# Reading a RuvA surface through the edits of a three-helix minibinder

What does a binder do with a phenylalanine that is followed at once by two acids? That greasy ring beside negative charge is the most distinctive feature of this site on the target, the Holliday junction branch migration complex subunit RuvA from Mesoaciditogaceae. RuvA is best known for gripping four-way DNA junctions during recombination. The binder is a 68-residue minibinder with three helices. Everything said here about structure or outcome comes from a computer's prediction; nothing was measured at the bench.

Target sequence, possibly one domain of the protein: MIWALRGSIFRKNQNSIILNVHDVMYEIRVSSKEISQITEEEDIVIFIRENVREGEPTELIGFLTEDGQLLYDALTGVNGIGPRNALKMMDFVDLNTLAMAIETKDTHLLSTLPGIGPKMADRMVVELSGKIKPSERSNSKFGEAVETLIALGFARQEAFEAVRRATESGAENFEDVVKAALSSIRKG

Starting binder, the first template: SEGARRRRANIAIRRFANTATLRKYKGFLAEAAELSRVFLRWVDEDTEETLRKLEKLIDKYVRFLIAQ

A model of the two together, with the target as the first chain:
Amino acid sequence: MIWALRGSIFRKNQNSIILNVHDVMYEIRVSSKEISQITEEEDIVIFIRENVREGEPTELIGFLTEDGQLLYDALTGVNGIGPRNALKMMDFVDLNTLAMAIETKDTHLLSTLPGIGPKMADRMVVELSGKIKPSERSNSKFGEAVETLIALGFARQEAFEAVRRATESGAENFEDVVKAALSSIRKG
Amino acid sequence: SEGARRRRANIAIRRFANTATLRKYKGFLAEAAELSRVFLRWVDEDTEETLRKLEKLIDKYVRFLIAQ
């Protein structure tokens, strides 16, 4: 299984790149959002998932970060979400936002994603609850605050909801997010 | 000063969260209740006194977690 490829950009398309890896040209399907972030100045590392379909060539799906790879895995792990729709959804959601929406059962947000109706949003919540971790590579205040609340003994869903409310109310610093989240839990 | 207290709270709380994560600590009822009460006092009133109590308790539990 190909985990990643390092090379130089030969071509950027709307929904793919052509990566030159020691004169072997790979076509790699990438989200439109991530394609717009690629600079062509130096070699890059693209994290890979192989999409194997019966009777068709293996498709390479690419991500600029391991978090993107994890987001794709989460989305395609839901029955009824395929690789192309997952890539479209990744233009509108990141790993931490998906984790928040799942753990707080925000089916309204999930239903705004391309190809996701109410039934699919409900399925996403059921199938992904407790399975998505916040980014470990991010200096995100969200993930650290959630872990703090869990370490204090609060349930995972309760911690996610409290931190979400804290960030929505404007808390920006890590210590302010923790303070506001704890205050929110006590009230509710 | 308020800014200094914020920086101290940030350091202390991050130290607790990082240690608990590395030791896979999930909190038990008795330990979580003591920590939660001291955290909530600091939430209710952010003063030098409540911050010192929070810092002391975090240090105690970090040392406990490391000794595990």

The phenylalanine is target F174, and the acids are E175 and D176. Binder helix 1 runs past them, with R6 pairing with both acids and R14 with target E144. Helix 2 lies near target L152, K179, L182 and R186. Each trial changes the current template, which is replaced only when a variant ranks above it.

## The acidic patch and the basic edge

Problem, trial 1: What happens if A9V on helix 1 is combined with D44R on helix 2?

Solution: Predicted affinity is lower, and the template stays. In the template, A9 only grazes target E175, while D44 forms a salt bridge with target R186. The model finds no reliable placement for the variant, so its new contacts can't be read. A likely reason is charge: R44 would face R186 with the same sign.

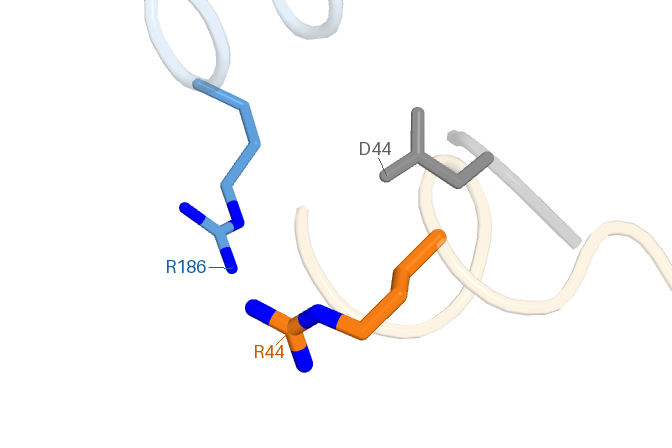
Close-up of D44R near target R186, with the old side chain gray, the new one orange and the target's residues blue. The close-ups each come from a single predicted structure, whose polar contacts are dashed; the text follows the consensus of the predictions, so the two can differ.

Problem, trial 2: Can T21R on helix 1 and W42F on helix 2 improve the fit?

Solution: The pair comes out behind in the prediction, so the template is kept. T21 makes only slight contact with target E147, and W42 lies against target K179. Again the variant's pose is unsettled. Phenylalanine is still aromatic but smaller than tryptophan, which may cost cover over K179; the effect of R21 can't be separated.

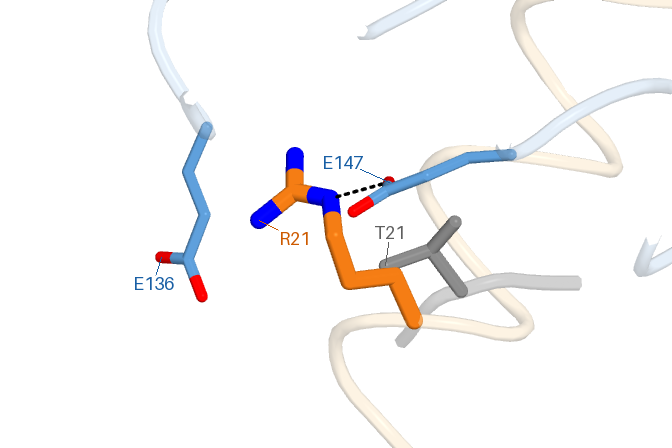
Close-up of T21R, with target residues E136 and E147.

Problem, trial 3: What if three charged residues become aromatic, with R6Y and K26F on helix 1 and D44F on helix 2?

Solution: This is a poorer predicted binder, and the template is unchanged. R6 had been pairing with D176 and resting on E175, D44 had been pairing with R186, and K26 had no lasting contact. No dependable pose shows what replaces them. Phenylalanine can't answer the charge of R186, a plausible part of the loss.

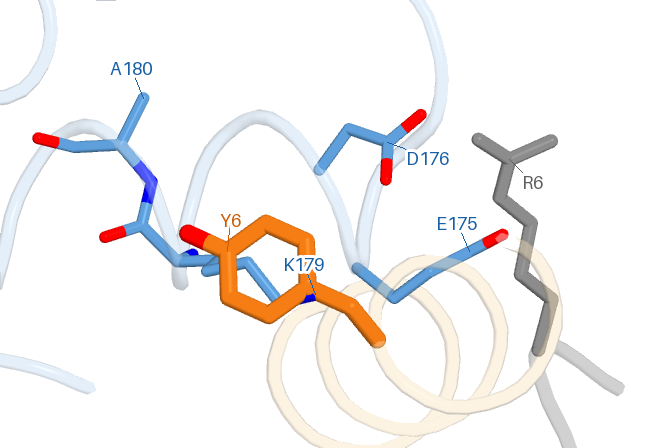
Close-up of R6Y, laid onto the earlier design's pose, with target residues E175, D176, K179 and A180.

## The middle of helix 1

Problem, trial 4: Do R14H and F16Q, two residues apart on helix 1, suit the target better?

Solution: They are expected to hurt, and the template holds. R14 forms a salt bridge with target E144 and lies against F174; F16 covers target A151 and L152. The variant's own contacts remain unclear. Polar glutamine is probably a weak substitute for an aromatic ring on that greasy pair, though the two edits were tried only together.

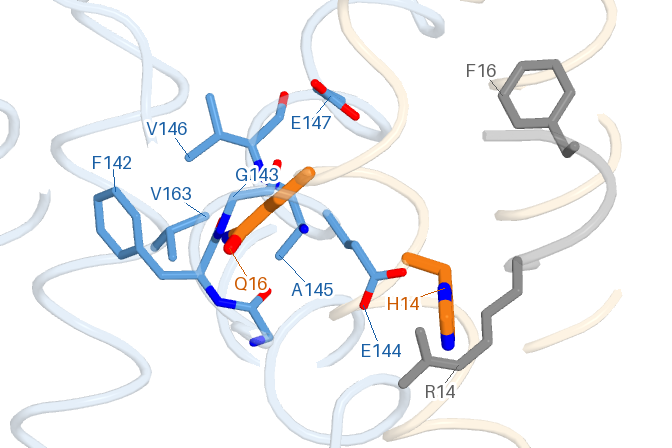
Close-up of R14H and F16Q, laid onto the earlier design's pose, with target residues including F142, E144 and V163.

Problem, trial 5: Would larger rings help, as R14Y on helix 1 and V43W on helix 2?

Solution: Predicted affinity is again lower, leaving the template in place. R14 supplies the positive charge opposite E144, and V43 nestles against target K179, L182 and S183. With no trustworthy pose, the new rings can't be located. Tyrosine lacks the charge that E144 was paired with, which may explain some of the drop.

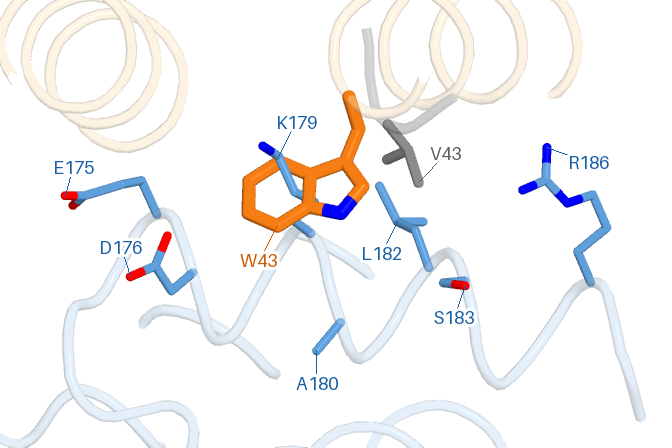
Close-up of V43W, laid onto the earlier design's pose, with target residues including K179, L182 and R186.

Problem, trial 6: Can two small alanines on helix 1 take polar groups, as A9E and A17N?

Solution: The variant ranks below the template, which carries on. A9 sits lightly by E175, and A17 lies against target T148. What the new side chains touch isn't resolved. Both are bulkier than alanine, so crowding is one possible cause.

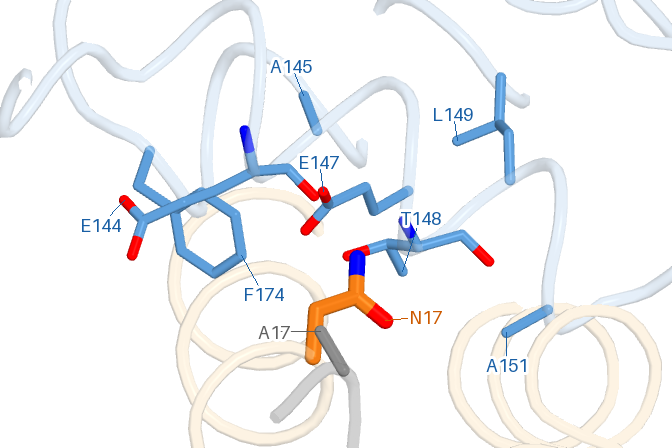
Close-up of A17N, laid onto the earlier design's pose, with target residues including E144, T148 and F174.

## Where helices 1 and 2 meet the target

Problem, trial 7: How does a triple edit fare, with N10D and A17E on helix 1 and F39I on helix 2?

Solution: It is expected to reduce affinity, and the template remains. N10 hydrogen-bonds to E175, A17 touches T148, and F39 covers target L152 and L182. The replacement contacts can't be assigned. Isoleucine is greasy but has no ring, so it may cover those leucines less fully; no single edit can be blamed.

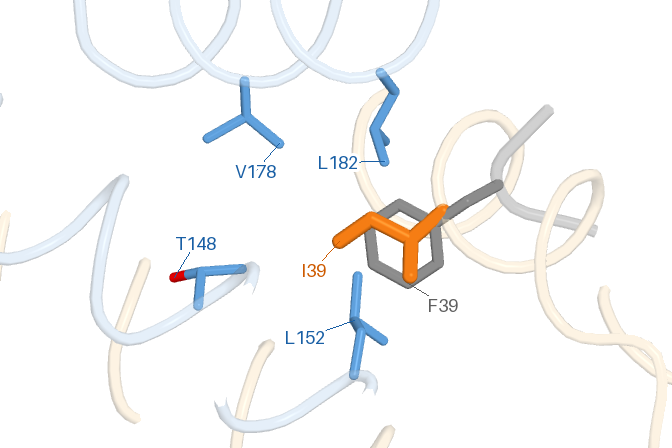
Close-up of F39I, with target residues T148, L152, V178 and L182.

Problem, trial 8: Is a negative charge useful near K179, through W42E on helix 2, with A20V on helix 1?

Solution: The prediction puts this variant behind, so the template stands. W42 lies over K179, while A20 has only a passing contact with A151. The model commits to no pose. Glutamate has the right charge for K179 but lacks tryptophan's broad surface, and perhaps the charge doesn't make up for that.

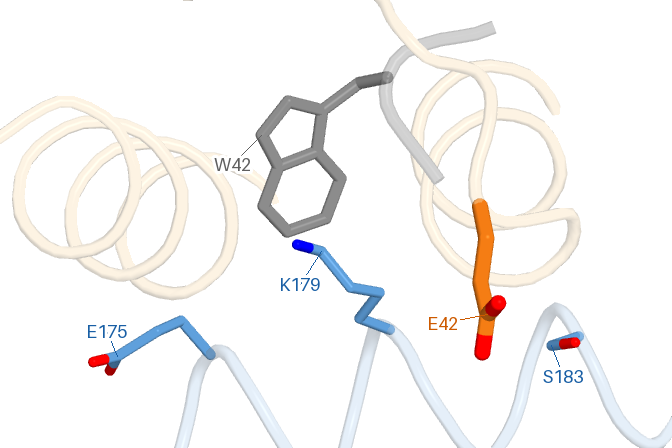
Close-up of W42E, laid onto the earlier design's pose, with target residues E175, K179 and S183.

Problem, trial 9: What do two modest trims do, A9S on helix 1 and L57A on helix 3?

Solution: They make a poorer predicted binder, and the template is retained. A9 has slight contact with E175, and L57 has no steady contact with the target at all. Since the variant's placement is also uncertain, the contacts do not explain this result.

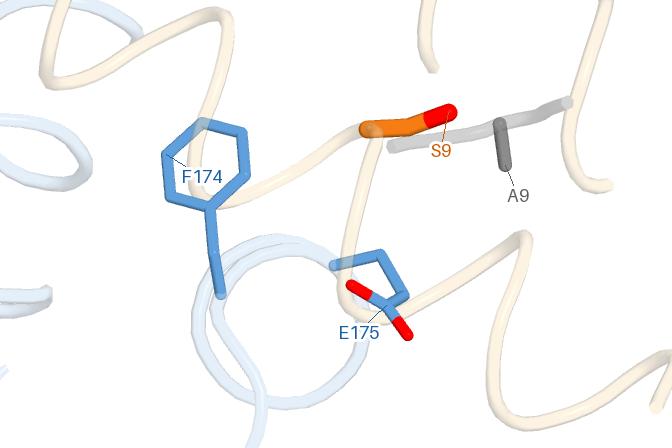
Close-up of A9S, laid onto the earlier design's pose, with target residues F174 and E175.

## The start of helix 1 and the third helix

Problem, trial 10: What follows from R6S and T19V, both on helix 1?

Solution: Predicted affinity is far higher, and this variant becomes the template. That is surprising from the contacts alone: S6 merely brushes E175, giving up arginine's salt bridge with D176, and residue 19 has no steady contact before or after. The whole pose shifts, however. A9 now lies against E175, and N10 rests on F174 while its side chain bonds to the backbone of E175. F16 loses A151 and F39 loses L182. The contacts give no clean reason for so large a gain.

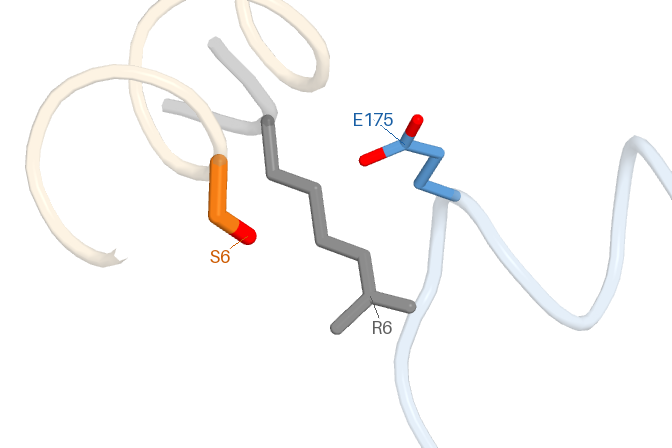
Close-up of R6S, the old binder laid onto the new pose, with target residue E175.

Problem, trial 11: Can N10D on helix 1 and V62Q on helix 3 add to this?

Solution: The pair comes out ahead, and the template now carries both. D10 stays against F174 but loses its bond to the E175 backbone and sits near that residue's like charge. Q62 keeps its contact with target F92 and adds a side-chain hydrogen bond to the backbone of T112. Several contacts from R14, R15 and W42 disappear. The polar reach of Q62 is the more natural explanation, though D10 was never tested alone.

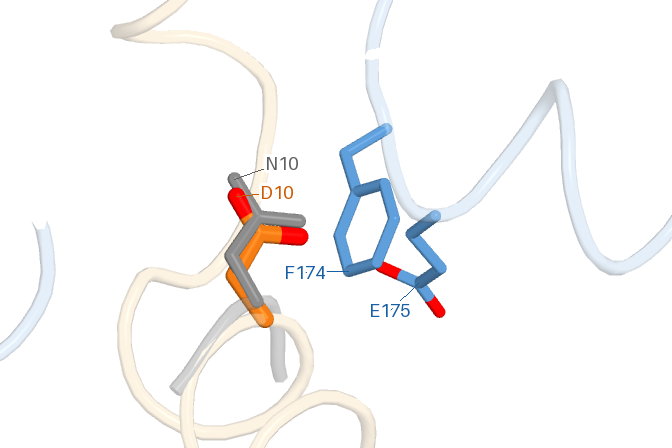
Close-up of N10D, with target residues F174 and E175.

Problem, trial 12: What if arginine returns to position 6 as S6R, with F64L on helix 3?

Solution: This is a better predicted binder and the new template. S6 had scarcely met E175; R6 forms salt bridges with E175 and D176 and rests on target N173. R14 also regains its contact with E144. Position 64 has no steady target contact either way, so opposite charge at position 6 is the likeliest source of the gain.

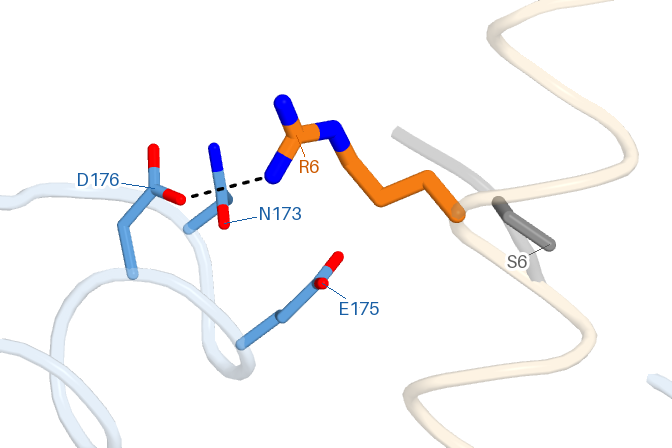
Close-up of S6R, with target residues N173, E175 and D176.

## The far end of helix 1

Problem, trial 13: How do N18S, R23L and K26E, all on helix 1, act together?

Solution: They are expected to enhance affinity by a large margin, and all three enter the template. S18 keeps the hydrogen bond to target K33 but not the packing against it. R23 and L23 both lack steady target contact. K26 had only skimmed target Q14, whereas E26 hydrogen-bonds to it, and nearby Y25 now meets S32. The new polar contact at Q14 may contribute, but the shares of the three edits are unknown.

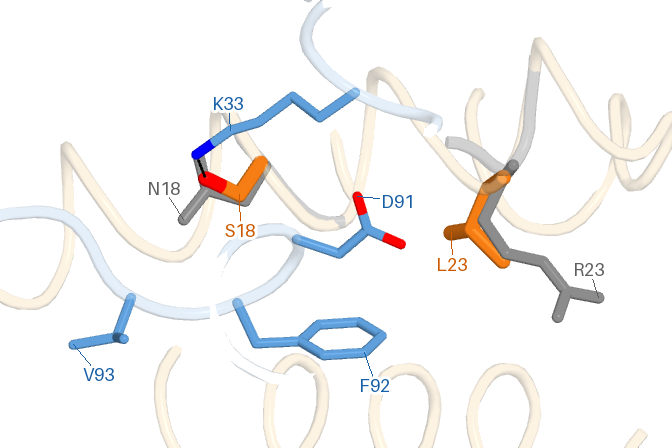
Close-up of N18S and R23L, with target residues K33, D91, F92 and V93.

## The acids and the leucines revisited

Problem, trial 14: Can bulk replace charge, with R6W on helix 1 and L40F on helix 2?

Solution: Predicted affinity falls, and the template is kept. W6 turns to target N96, M100 and P134, abandoning N173 and the salt bridges with E175 and D176. F40 keeps L152 and L182 and adds R186. R14 and V43 each lose a contact. An uncharged ring can't pair with the acids, which probably matters here.

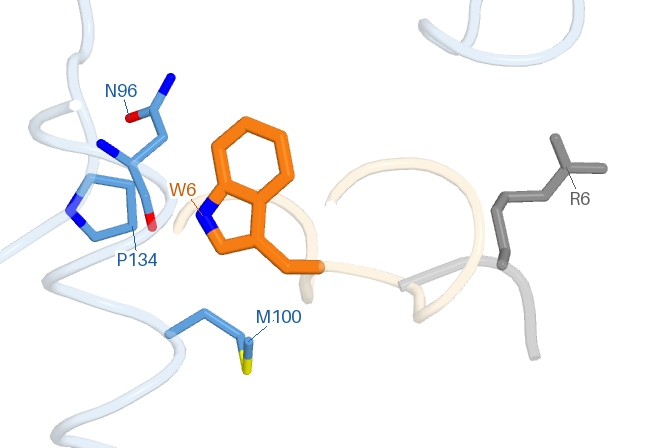
Close-up of R6W, the old binder laid onto the new pose, with target residues N96, M100 and P134.

Problem, trial 15: What if both side chains shrink or lose charge, as R6Q and F16A on helix 1?

Solution: The variant is a poorer predicted binder, so the template is untouched. Q6 hardly reaches N173 and has no salt bridge; A16 gives up T148 and L152 entirely. D10 also loses its bond to the E175 backbone, outweighing small gains at A20 and L40. Lost charge and lost greasy surface both fit the result, but can't be weighed separately.

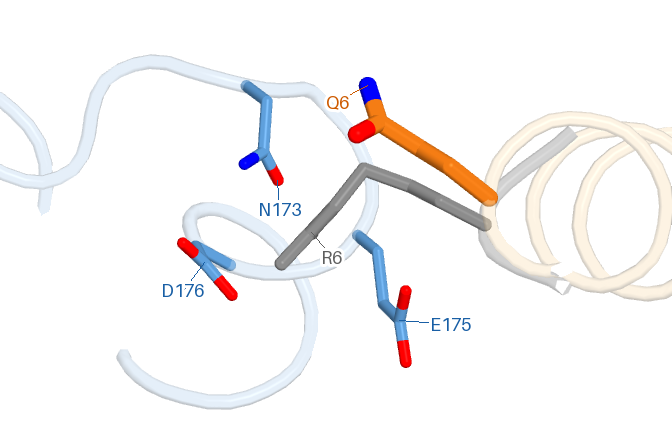
Close-up of R6Q, with target residues N173, E175 and D176.

Problem, trial 16: Do R7K and D10E on helix 1, with L40E on helix 2, refine the template?

Solution: No; the prediction places them behind, and the template stays. K7 still meets M100. E10 bonds to the backbones of F174 and E175, yet remains near E175's like charge. E40 gains a salt bridge with R186 but loses L182, perhaps a poor trade of greasy contact for charge. A9 also leaves E175.

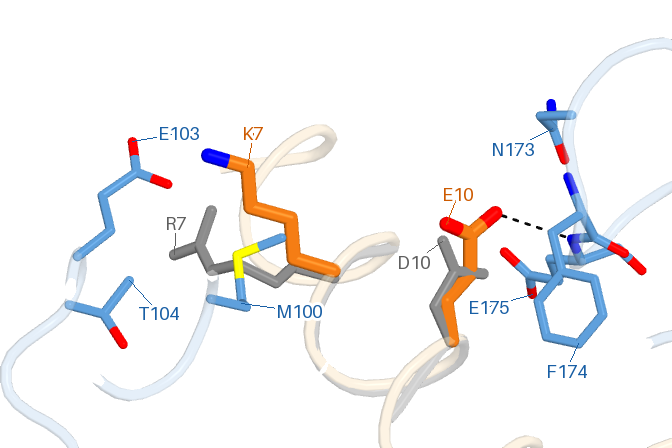
Close-up of D10E and R7K, with target residues including M100, F174 and E175.

The overall best is therefore the template set in trial 13, predicted to be far better than the start: SEGARRRRADIAIRRFASVATLLKYEGFLAEAAELSRVFLRWVDEDTEETLRKLEKLIDKYQRLLIAQ

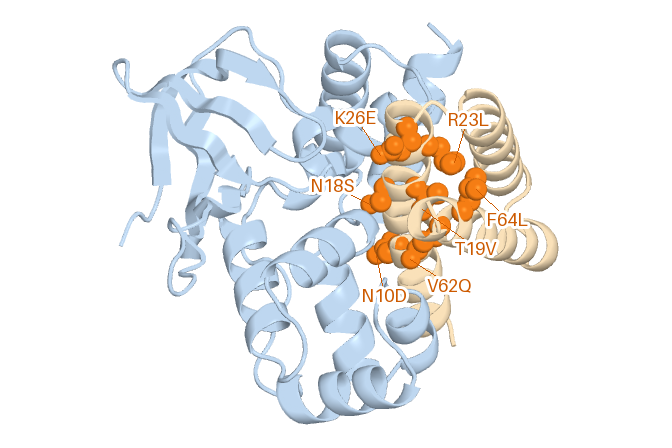
The whole final complex, with the target pale blue, the binder pale orange and the side chains that differ from the start shown as orange spheres.

## What this target wants from a binder

At the acidic patch, the predictions favor arginine at position 6, facing E175 and D176, over serine, tryptophan or glutamine in the later templates. Yet the early R6S trial, paired with T19V, gained greatly, so this preference depends on the pose. Arginine at 14, opposite E144, outranked histidine and tyrosine, always with a second edit present. Position 10 is less certain: aspartate featured in one losing set and one winning set, and glutamate in a losing one.

Along the greasy strip around T148, L152 and L182, the predictions favor phenylalanine at 16 and 39, leucine at 40 and small alanine at 17. On the basic edge, they favor tryptophan over K179 and an acid at 44 for R186. Toward the other end, glutamine at 62 and glutamate at 26 offer useful polar contacts near T112 and Q14.

What to avoid, on present predictions, is a positive or uncharged side chain at 44, a polar one at 16, or extra bulk at 17. Most of these edits arrived in company, so each is a lead to test singly.